# Nanobody edits against a YCII-related domain-containing protein

The target is a YCII-related domain-containing protein from Mucilaginibacter.

Target sequence, possibly one domain of the protein: MIHASAYKDPHHVMLFFEEITNAANHQQCLTDRVGYYEELKSNGKVVISGNFWNQDKNFVIVSVSNDDELLHIIENDPAIKQNVLELVKAMPF

Starting nanobody, numbered sequentially rather than by an antibody scheme: QLQLVESGGGLVQAGGSMRLSCAASRNIALFLVGWHRQAPGKQRELVAKILLKTTKYADSVKGRFTISRDNTKNTVYLQMNSLKVEDTAVYYCAATDVFDDALYWGQGTQVTVSS

Here is the predicted structure of the unmutated complex.
């Protein structure tokens, strides 16, 4: 489903990311990304983040009220901005 | 439903440039949008794709083609520079919804590069 433009209650969305091969500044970018999601976690927007055992793949679970809030979080992820990771799937639950 | 309409194809001389447009019938900010091409007698191949600010290119077009998007117009572009005869193909826009993997295709636009 293209989810409704406004959720009735905040939704959890699991975001799946994969590393882009040969990305420049990979390690510094991922370090900056930790701070980004820690700040969001302190504001109640991120529930948890983690790596799968394949270190090429990771996830973030966010708590958002609408698609615009979700887009804003993803667009400002340092790894998305710097073309280090790509979003591969979004799974509301 | 999502409708995709490609435009901008035509005849162009080798070494020339062309920009393709893929206009979507609604917001595509969270869609993975790609350009694919199919030359006569060949399988359809991915040329470039974009999701948010993340882009990827086929090796054969790196440095010559640029994919971009304008979310205010629900449009994705393919800027093709330094065109070669080998770039001759029908170019298709495809979009995949990241939430449910629904896949949508445009009708295609012919690009012909003459020597």
């Amino acid at each position: 489903m293209i989810h409704a433009s406004a959720y009735k209650d905040p939704h959890h969305v699991m975001l799946f990311f994969e590393e882009i091969t040969n990305a420049a500044n990979h390690q510094q970018c991922l370090t900056d990304r930790v701070g980004y999601y820690e700040e969001l976690k302190s504001n109640g927007k991120v529930v948890i983040s983690g790596n799968f055992w394949n270190q090429d793949k990771n996830f973030v679970i966010v708590s958002v009220s609408n698609d615009d809030e979700l887009l804003h979080i993803i667009e400002n992820d340092p790894a998305i901005k710097q073309n280090v990771l790509e979003l591969v799937k979004a799974m509301p639950f | 439903q999502l409708q995709l309409v490609e435009s901008g194809g035509g005849l162009v001389q080798a070494g020339g440039s062309m920009r393709l447009s893929c206009a979507a019938s609604r917001n595509i900010a969270l869609f993975l949008v790609g350009w694919h091409r199919q030359a006569p007698g060949k399988q359809r191949e991915l040329v470039a794709k974009i999701l948010l600010k993340t882009t990827k290119y086929a090796d054969s077009v790196k440095g010559r083609f640029t994919i971009s998007r304008d979310n205010t117009k629900n449009t994705v572009y393919l800027q093709m520079n330094s065109l070669k005869v080998e770039d001759t193909a029908v170019y298709y826009c495809a979009a995949t919804d990241v939430f449910d993997d629904a896949l949508y295709w445009g009708q295609g636009t012919q690009v012909t590069v003459s020597s």

All structures and changes in binding described here are computed predictions, not laboratory measurements.

## The lysines of CDR2

The binder's Lys53 only grazes target residues Glu75, Ile80, Lys81 and Asn83. What happens when K53G removes its side chain?

Result: The edit is predicted to be harmless but no help, so the starting design remains the baseline, the best design so far. Gly53 brushes the target's Ile80 and Asn83, while binder Phe99 gains contact with target Ile2 and binder Leu52 loses target Ile80. The lysine probably contributes little in this pose.

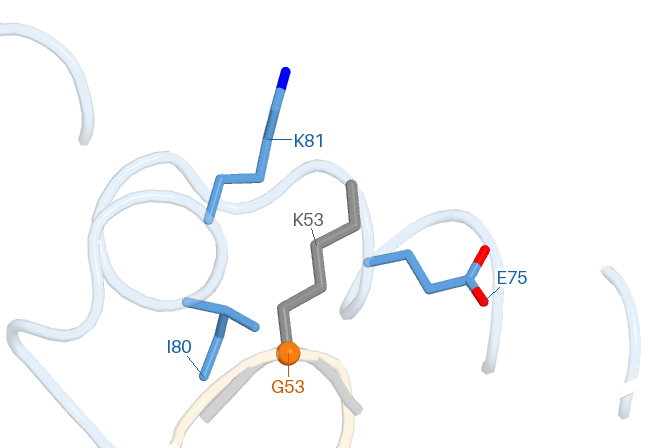
K53G is shown with the old side chain in gray, the new residue in orange and target residues Glu75, Ile80 and Lys81 in blue. Each close-up shows one of several predicted models, with close polar atoms joined by dashes; some don't hold up in repeat predictions, and the text doesn't count them.

Binder Lys56 forms a salt bridge with the target's Glu86. How does K56N, which removes the charge, fare?

Result: Predicted binding is about the same, and the edit is not kept. Asn56 hydrogen-bonds to the same glutamate, which may make up for the lost salt bridge.

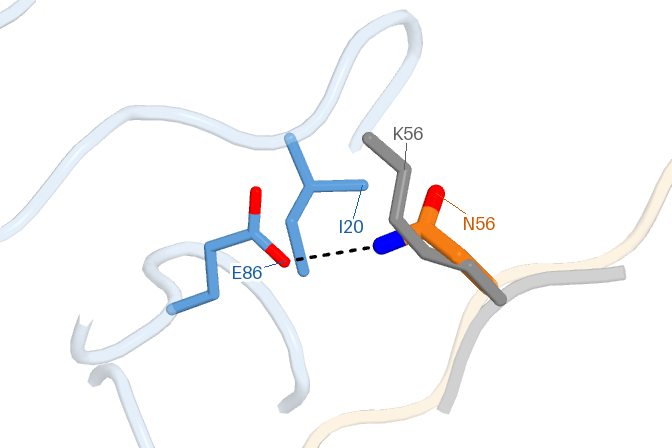
K56N is shown beside target residues Ile20 and Glu86.

## CDR3 and the target strand around Ala90

The binder's Phe99 rests against target His3, Leu70, Ala90 and Pro92. What does F99W do by enlarging the ring?

Result: It is predicted to weaken binding and is set aside. The candidate has no reliable modelled pose, so its contacts are unknown. The indole may be too large for the space that phenylalanine fills.

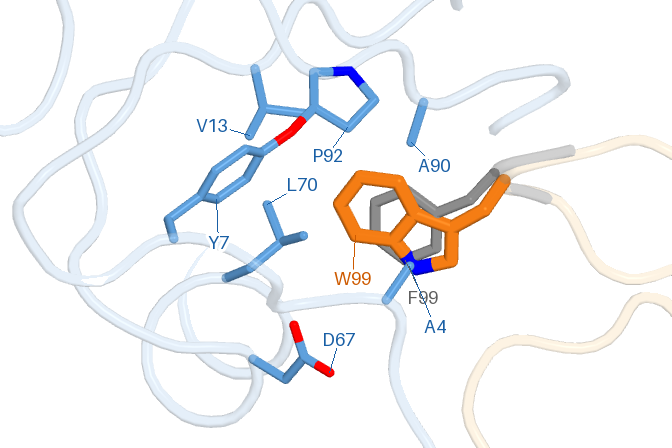
F99W is shown among target residues including Val13, Leu70, Ala90 and Pro92.

What if F99D replaces that same ring, which lies on a largely nonpolar patch, with a small acid?

Result: This edit is predicted to be very harmful, and Phe99 stays. The binder cannot be placed with confidence. Aspartate would give up the ring's packing and bring a charge among nonpolar groups, both likely costs.

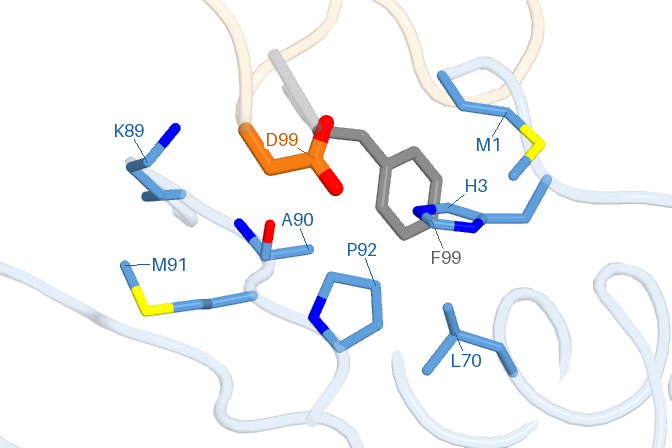
F99D is laid onto the baseline pose, near target residues including His3, Leu70, Ala90 and Pro92.

Binder Val98 makes a backbone-to-backbone hydrogen bond with target Ala90. How does the longer, polar side chain of V98Q affect the design?

Result: V98Q is predicted to diminish binding and is dropped. The pose is too uncertain to show contacts. Valine branches at its β-carbon and favors an extended backbone, so it may support the hydrogen bond better than glutamine does.

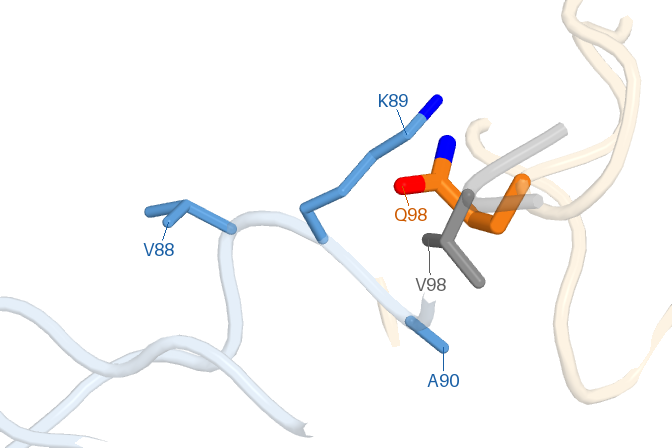
V98Q is shown with target residues Val88, Lys89 and Ala90.

V98W puts a large aromatic group on the same residue that pairs with target Ala90. What follows?

Result: The edit is predicted to be harmful, leaving the baseline unchanged. No dependable pose emerges, but a bulky ring could plausibly keep the two backbones apart.

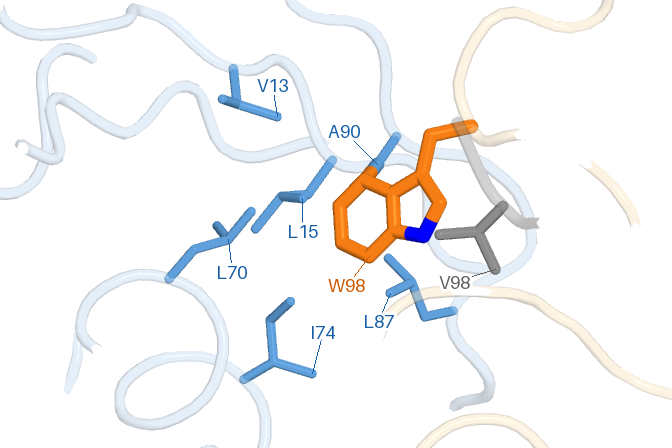
V98W is shown among target residues including Leu70, Ile74, Leu87 and Ala90.

## CDR1 and the helix-facing side of CDR2

The binder's Phe31 has no consistent contact with the target. What comes of adding a hydroxyl with F31Y?

Result: The edit is predicted to be neutral and is not adopted. Tyr31 also finds no steady partner, although binder Phe99 picks up target Ile2. The hydroxyl probably has nothing to engage.

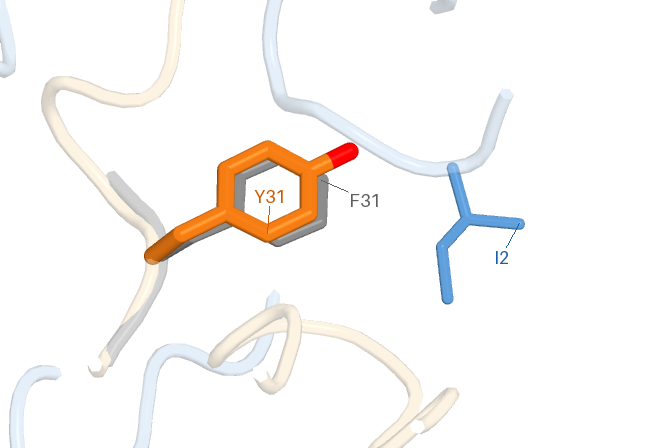
F31Y is shown with target residue Ile2.

In CDR2, binder Leu52 lies against the target's helical residues Ile74 and Ile80. What is the effect of L52I, which moves the side chain's branch point?

Result: L52I is predicted to boost binding greatly, and this candidate becomes the baseline. Ile52 contacts target Leu71, Ile74 and Glu75. Elsewhere, binder Leu30, Lys53 and Phe99 gain packing against target Asp67, Glu75 and Ile2, respectively. Leucine and isoleucine are nonpolar isomers, so the likely cause is shape: isoleucine seems to seat the binder more snugly along the helix.

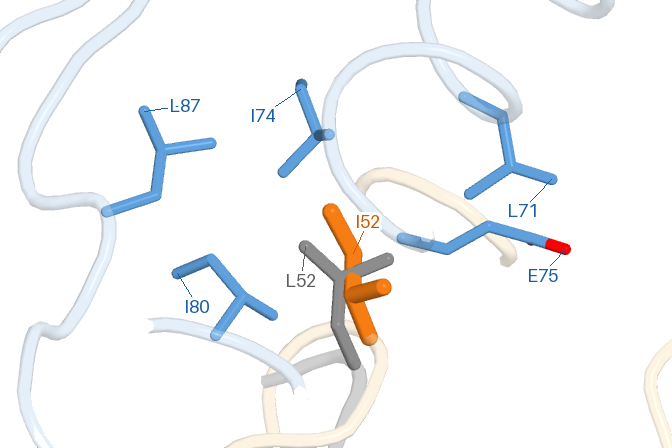
L52I is shown with target residues Leu71, Ile74, Glu75, Ile80 and Leu87.

In this baseline, binder Phe31 touches the target's His3. How does F31H, with its smaller and more polar ring, compare?

Result: It is predicted to be harmless, with no gain, so Phe31 is retained. His31 makes no lasting target contact, which suggests that the phenylalanine's contact is worth little.

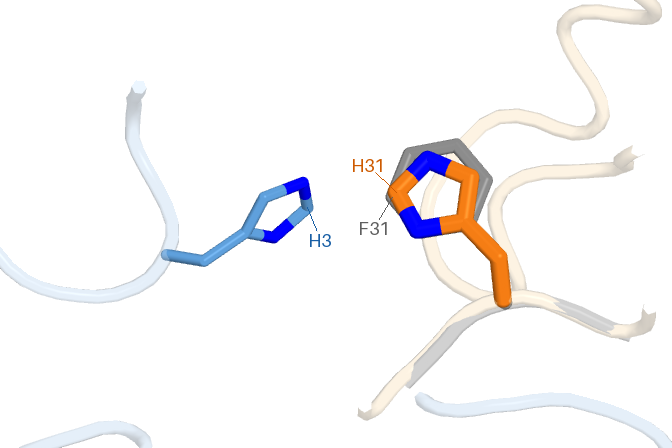
F31H is shown with target residue His3.

## Along the target strand from Glu86 to Ala90

Binder Val98 still shares its backbone hydrogen bond with target Ala90. What does V98Y do now that the binder carries Ile52?

Result: Tyrosine is predicted to weaken binding sharply and is rejected. Its contacts cannot be read from so uncertain a pose. Glutamine, tryptophan and tyrosine are all larger than valine and lack its β-branch, so either crowding or backbone preference could explain their losses.

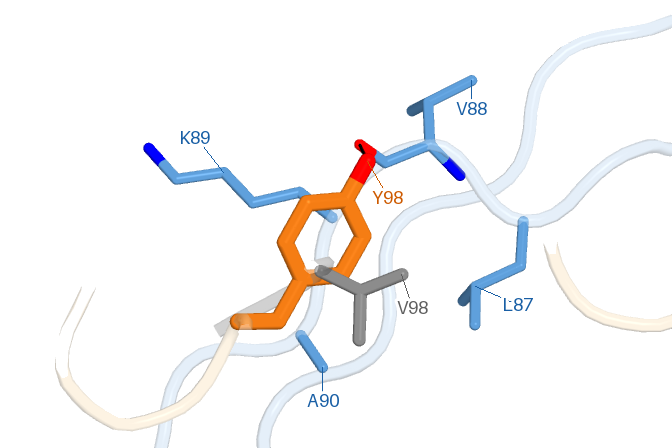
V98Y is shown along target residues Leu87, Val88, Lys89 and Ala90.

The binder's Leu51, in CDR2, sits against target Leu87. What happens when L51V shortens it?

Result: The edit is predicted to strengthen binding greatly and joins L52I in the baseline. Val51 touches target Glu86, binder Ile52 now reaches target Ile80 and Leu87, and binder Val98 also meets that leucine. The smaller side chain may let its neighbors settle closer to the target.

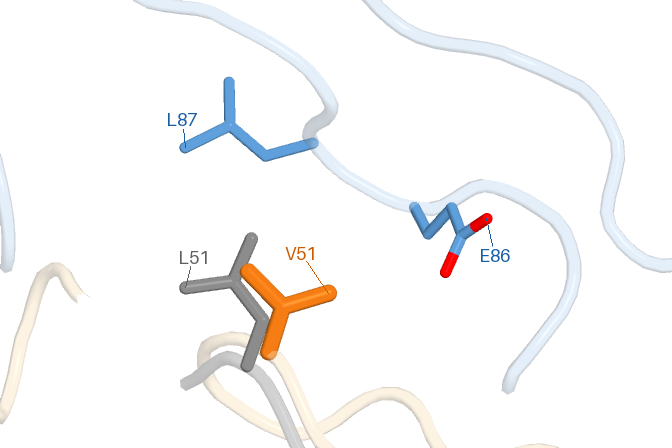
L51V is shown beside target residues Glu86 and Leu87.

## The target helix around Leu71

Binder Ile52 now nestles among target Leu71, Ile74, Glu75, Ile80 and Leu87. How does an aromatic ring, introduced by I52F, fare here?

Result: I52F is predicted to diminish binding severely, so Ile52 stays. Phe52 keeps the target's Leu71, Ile74 and Leu87 but loses Glu75 and Ile80. With leucine and phenylalanine both well behind isoleucine, the site appears to select for shape as well as nonpolar character.

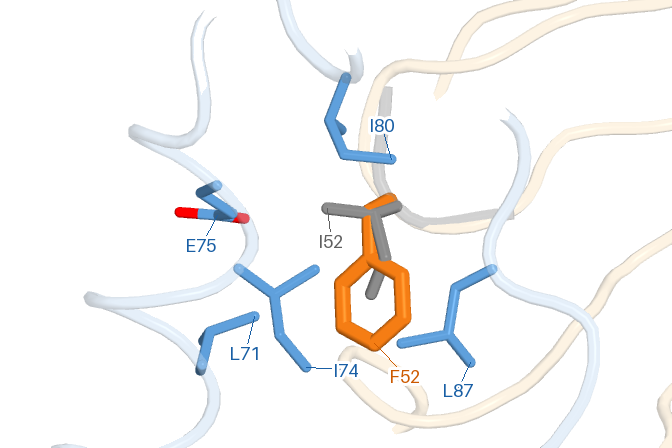
I52F is shown with target residues Leu71, Ile74, Glu75, Ile80 and Leu87.

In CDR1, binder Leu30 leans on the target's Asp67 and Leu71. What does a ring do at this position, in L30F?

Result: The edit is predicted to be helpful and is carried forward with L51V/L52I. Phe30 covers target Leu70 and Leu71, while binder Val98 loses target Leu87 and binder Phe99 loses target Leu70. A broad ring on two leucines is a good nonpolar match, which probably outweighs those losses.

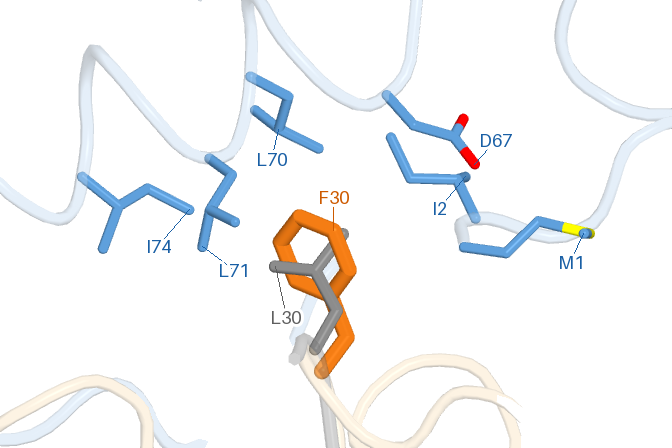
L30F is shown among target residues including Asp67, Leu70, Leu71 and Ile74.

## CDR2 and the target from Glu75 to Glu86

Binder Thr54 contacts target Ile20, Asn83 and Glu86, and hydrogen-bonds to the backbone of target Leu85. What is the effect of T54M?

Result: Methionine is predicted to be very harmful, and the baseline stands. Met54 touches the same three residues but makes no hydrogen bond. That bond is the likely missing piece, though extra length may also cost something.

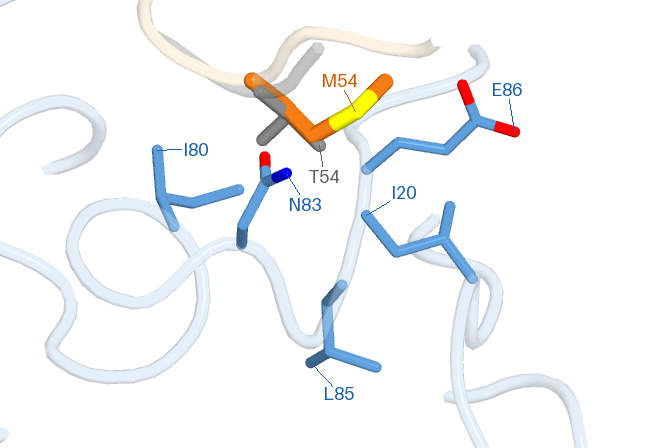
T54M is shown with target residues Ile20, Ile80, Asn83, Leu85 and Glu86.

How does T54L fare, exchanging the same threonine, bonded to target Leu85, for a branched hydrocarbon?

Result: It too is predicted to weaken binding greatly and is discarded. This candidate yields no trustworthy pose. Like methionine, leucine is larger than threonine and has no hydroxyl, which suggests a need for a small hydrogen-bonding residue.

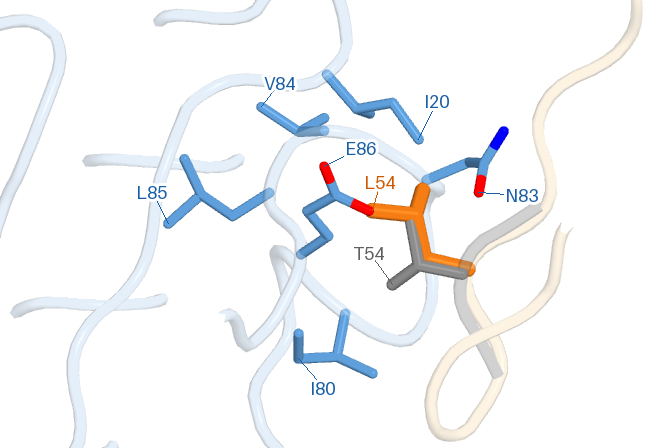
T54L is laid onto the baseline pose, near target residues including Ile20, Asn83, Leu85 and Glu86.

The binder's Lys53 now rests against target Glu75. What happens with K53P?

Result: Proline is predicted to diminish binding steeply, so Lys53 remains. The binder's placement is uncertain. Since glycine is tolerated here, albeit in an earlier baseline, proline's restricted backbone and missing amide hydrogen may matter more than the loss of lysine.

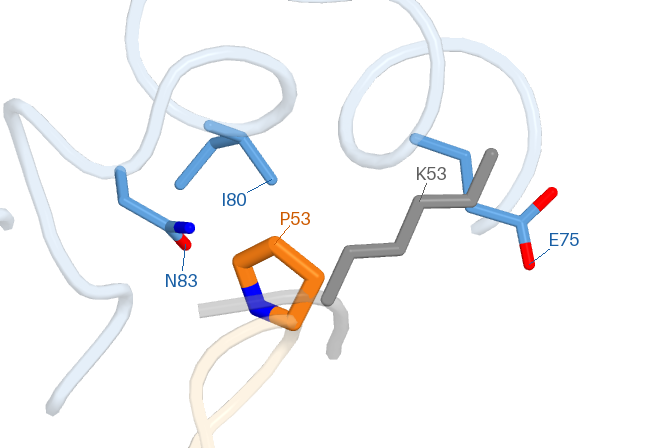
K53P is shown with target residues Glu75, Ile80 and Asn83.

Binder Lys49 forms a salt bridge with target Glu86 in this baseline. What does removing its side chain with K49G do?

Result: The edit is predicted to be very harmful and is not kept. Gly49 has no stable target contact, and the binder shifts its pose. The salt bridge may help orient the binder, although glycine could also loosen the base of CDR2.

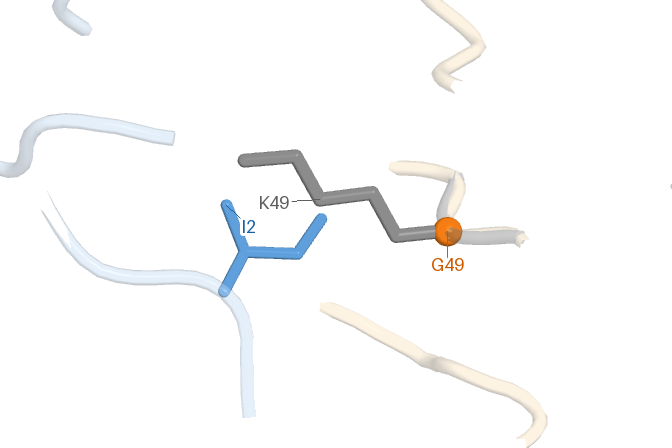
K49G is shown with the baseline binder laid onto the new pose and target residue Ile2 drawn.

## The whole interface

The best design overall carries L30F/L51V/L52I. It is predicted to bind far more strongly than the starting nanobody, and its interface is modelled with confidence.

Final sequence: QLQLVESGGGLVQAGGSMRLSCAASRNIAFFLVGWHRQAPGKQRELVAKIVIKTTKYADSVKGRFTISRDNTKNTVYLQMNSLKVEDTAVYYCAATDVFDDALYWGQGTQVTVSS

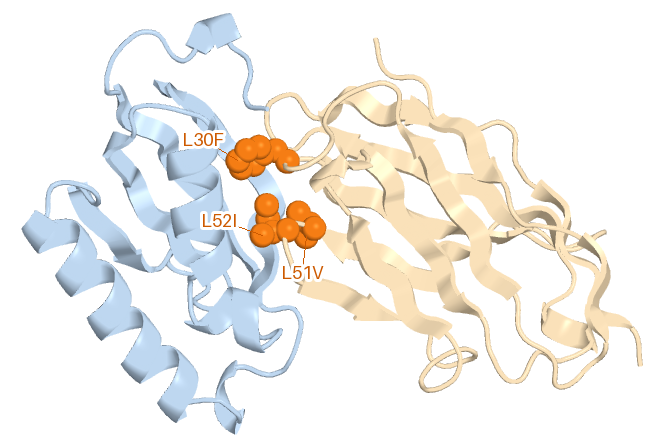
The final complex is shown with the target in pale blue, the binder in pale orange and the side chains of L30F/L51V/L52I as orange spheres.

## What this target wants from a binder

The predictions favor well-fitted nonpolar side chains on the target patch formed by Leu70, Leu71, Ile74, Ile80 and Leu87. On the binder, that means phenylalanine at 30, isoleucine rather than leucine or phenylalanine at 52, and a compact valine at 51, which seems to help through its neighbors.

They also favor keeping the polar contacts beside that patch: binder Thr54 bonded to the backbone of target Leu85, and binder Lys49 paired with target Glu86. In the binder's CDR3, the preferred residues are Val98, whose backbone pairs with target Ala90, and Phe99, which lies on target Ile2, His3, Ala90 and Pro92. Binder Thr55, Asp97 and Asp101 add modelled polar links to target Asn83, His3 and Lys89, respectively, though no candidate tests them.

Binder positions 31 and 56 appear tolerant of the edits tried, and 53 accepts glycine in the starting design. The predictions argue against larger residues at 98, tryptophan or aspartate at 99, larger nonpolar residues at 54, proline at 53 and glycine at 49.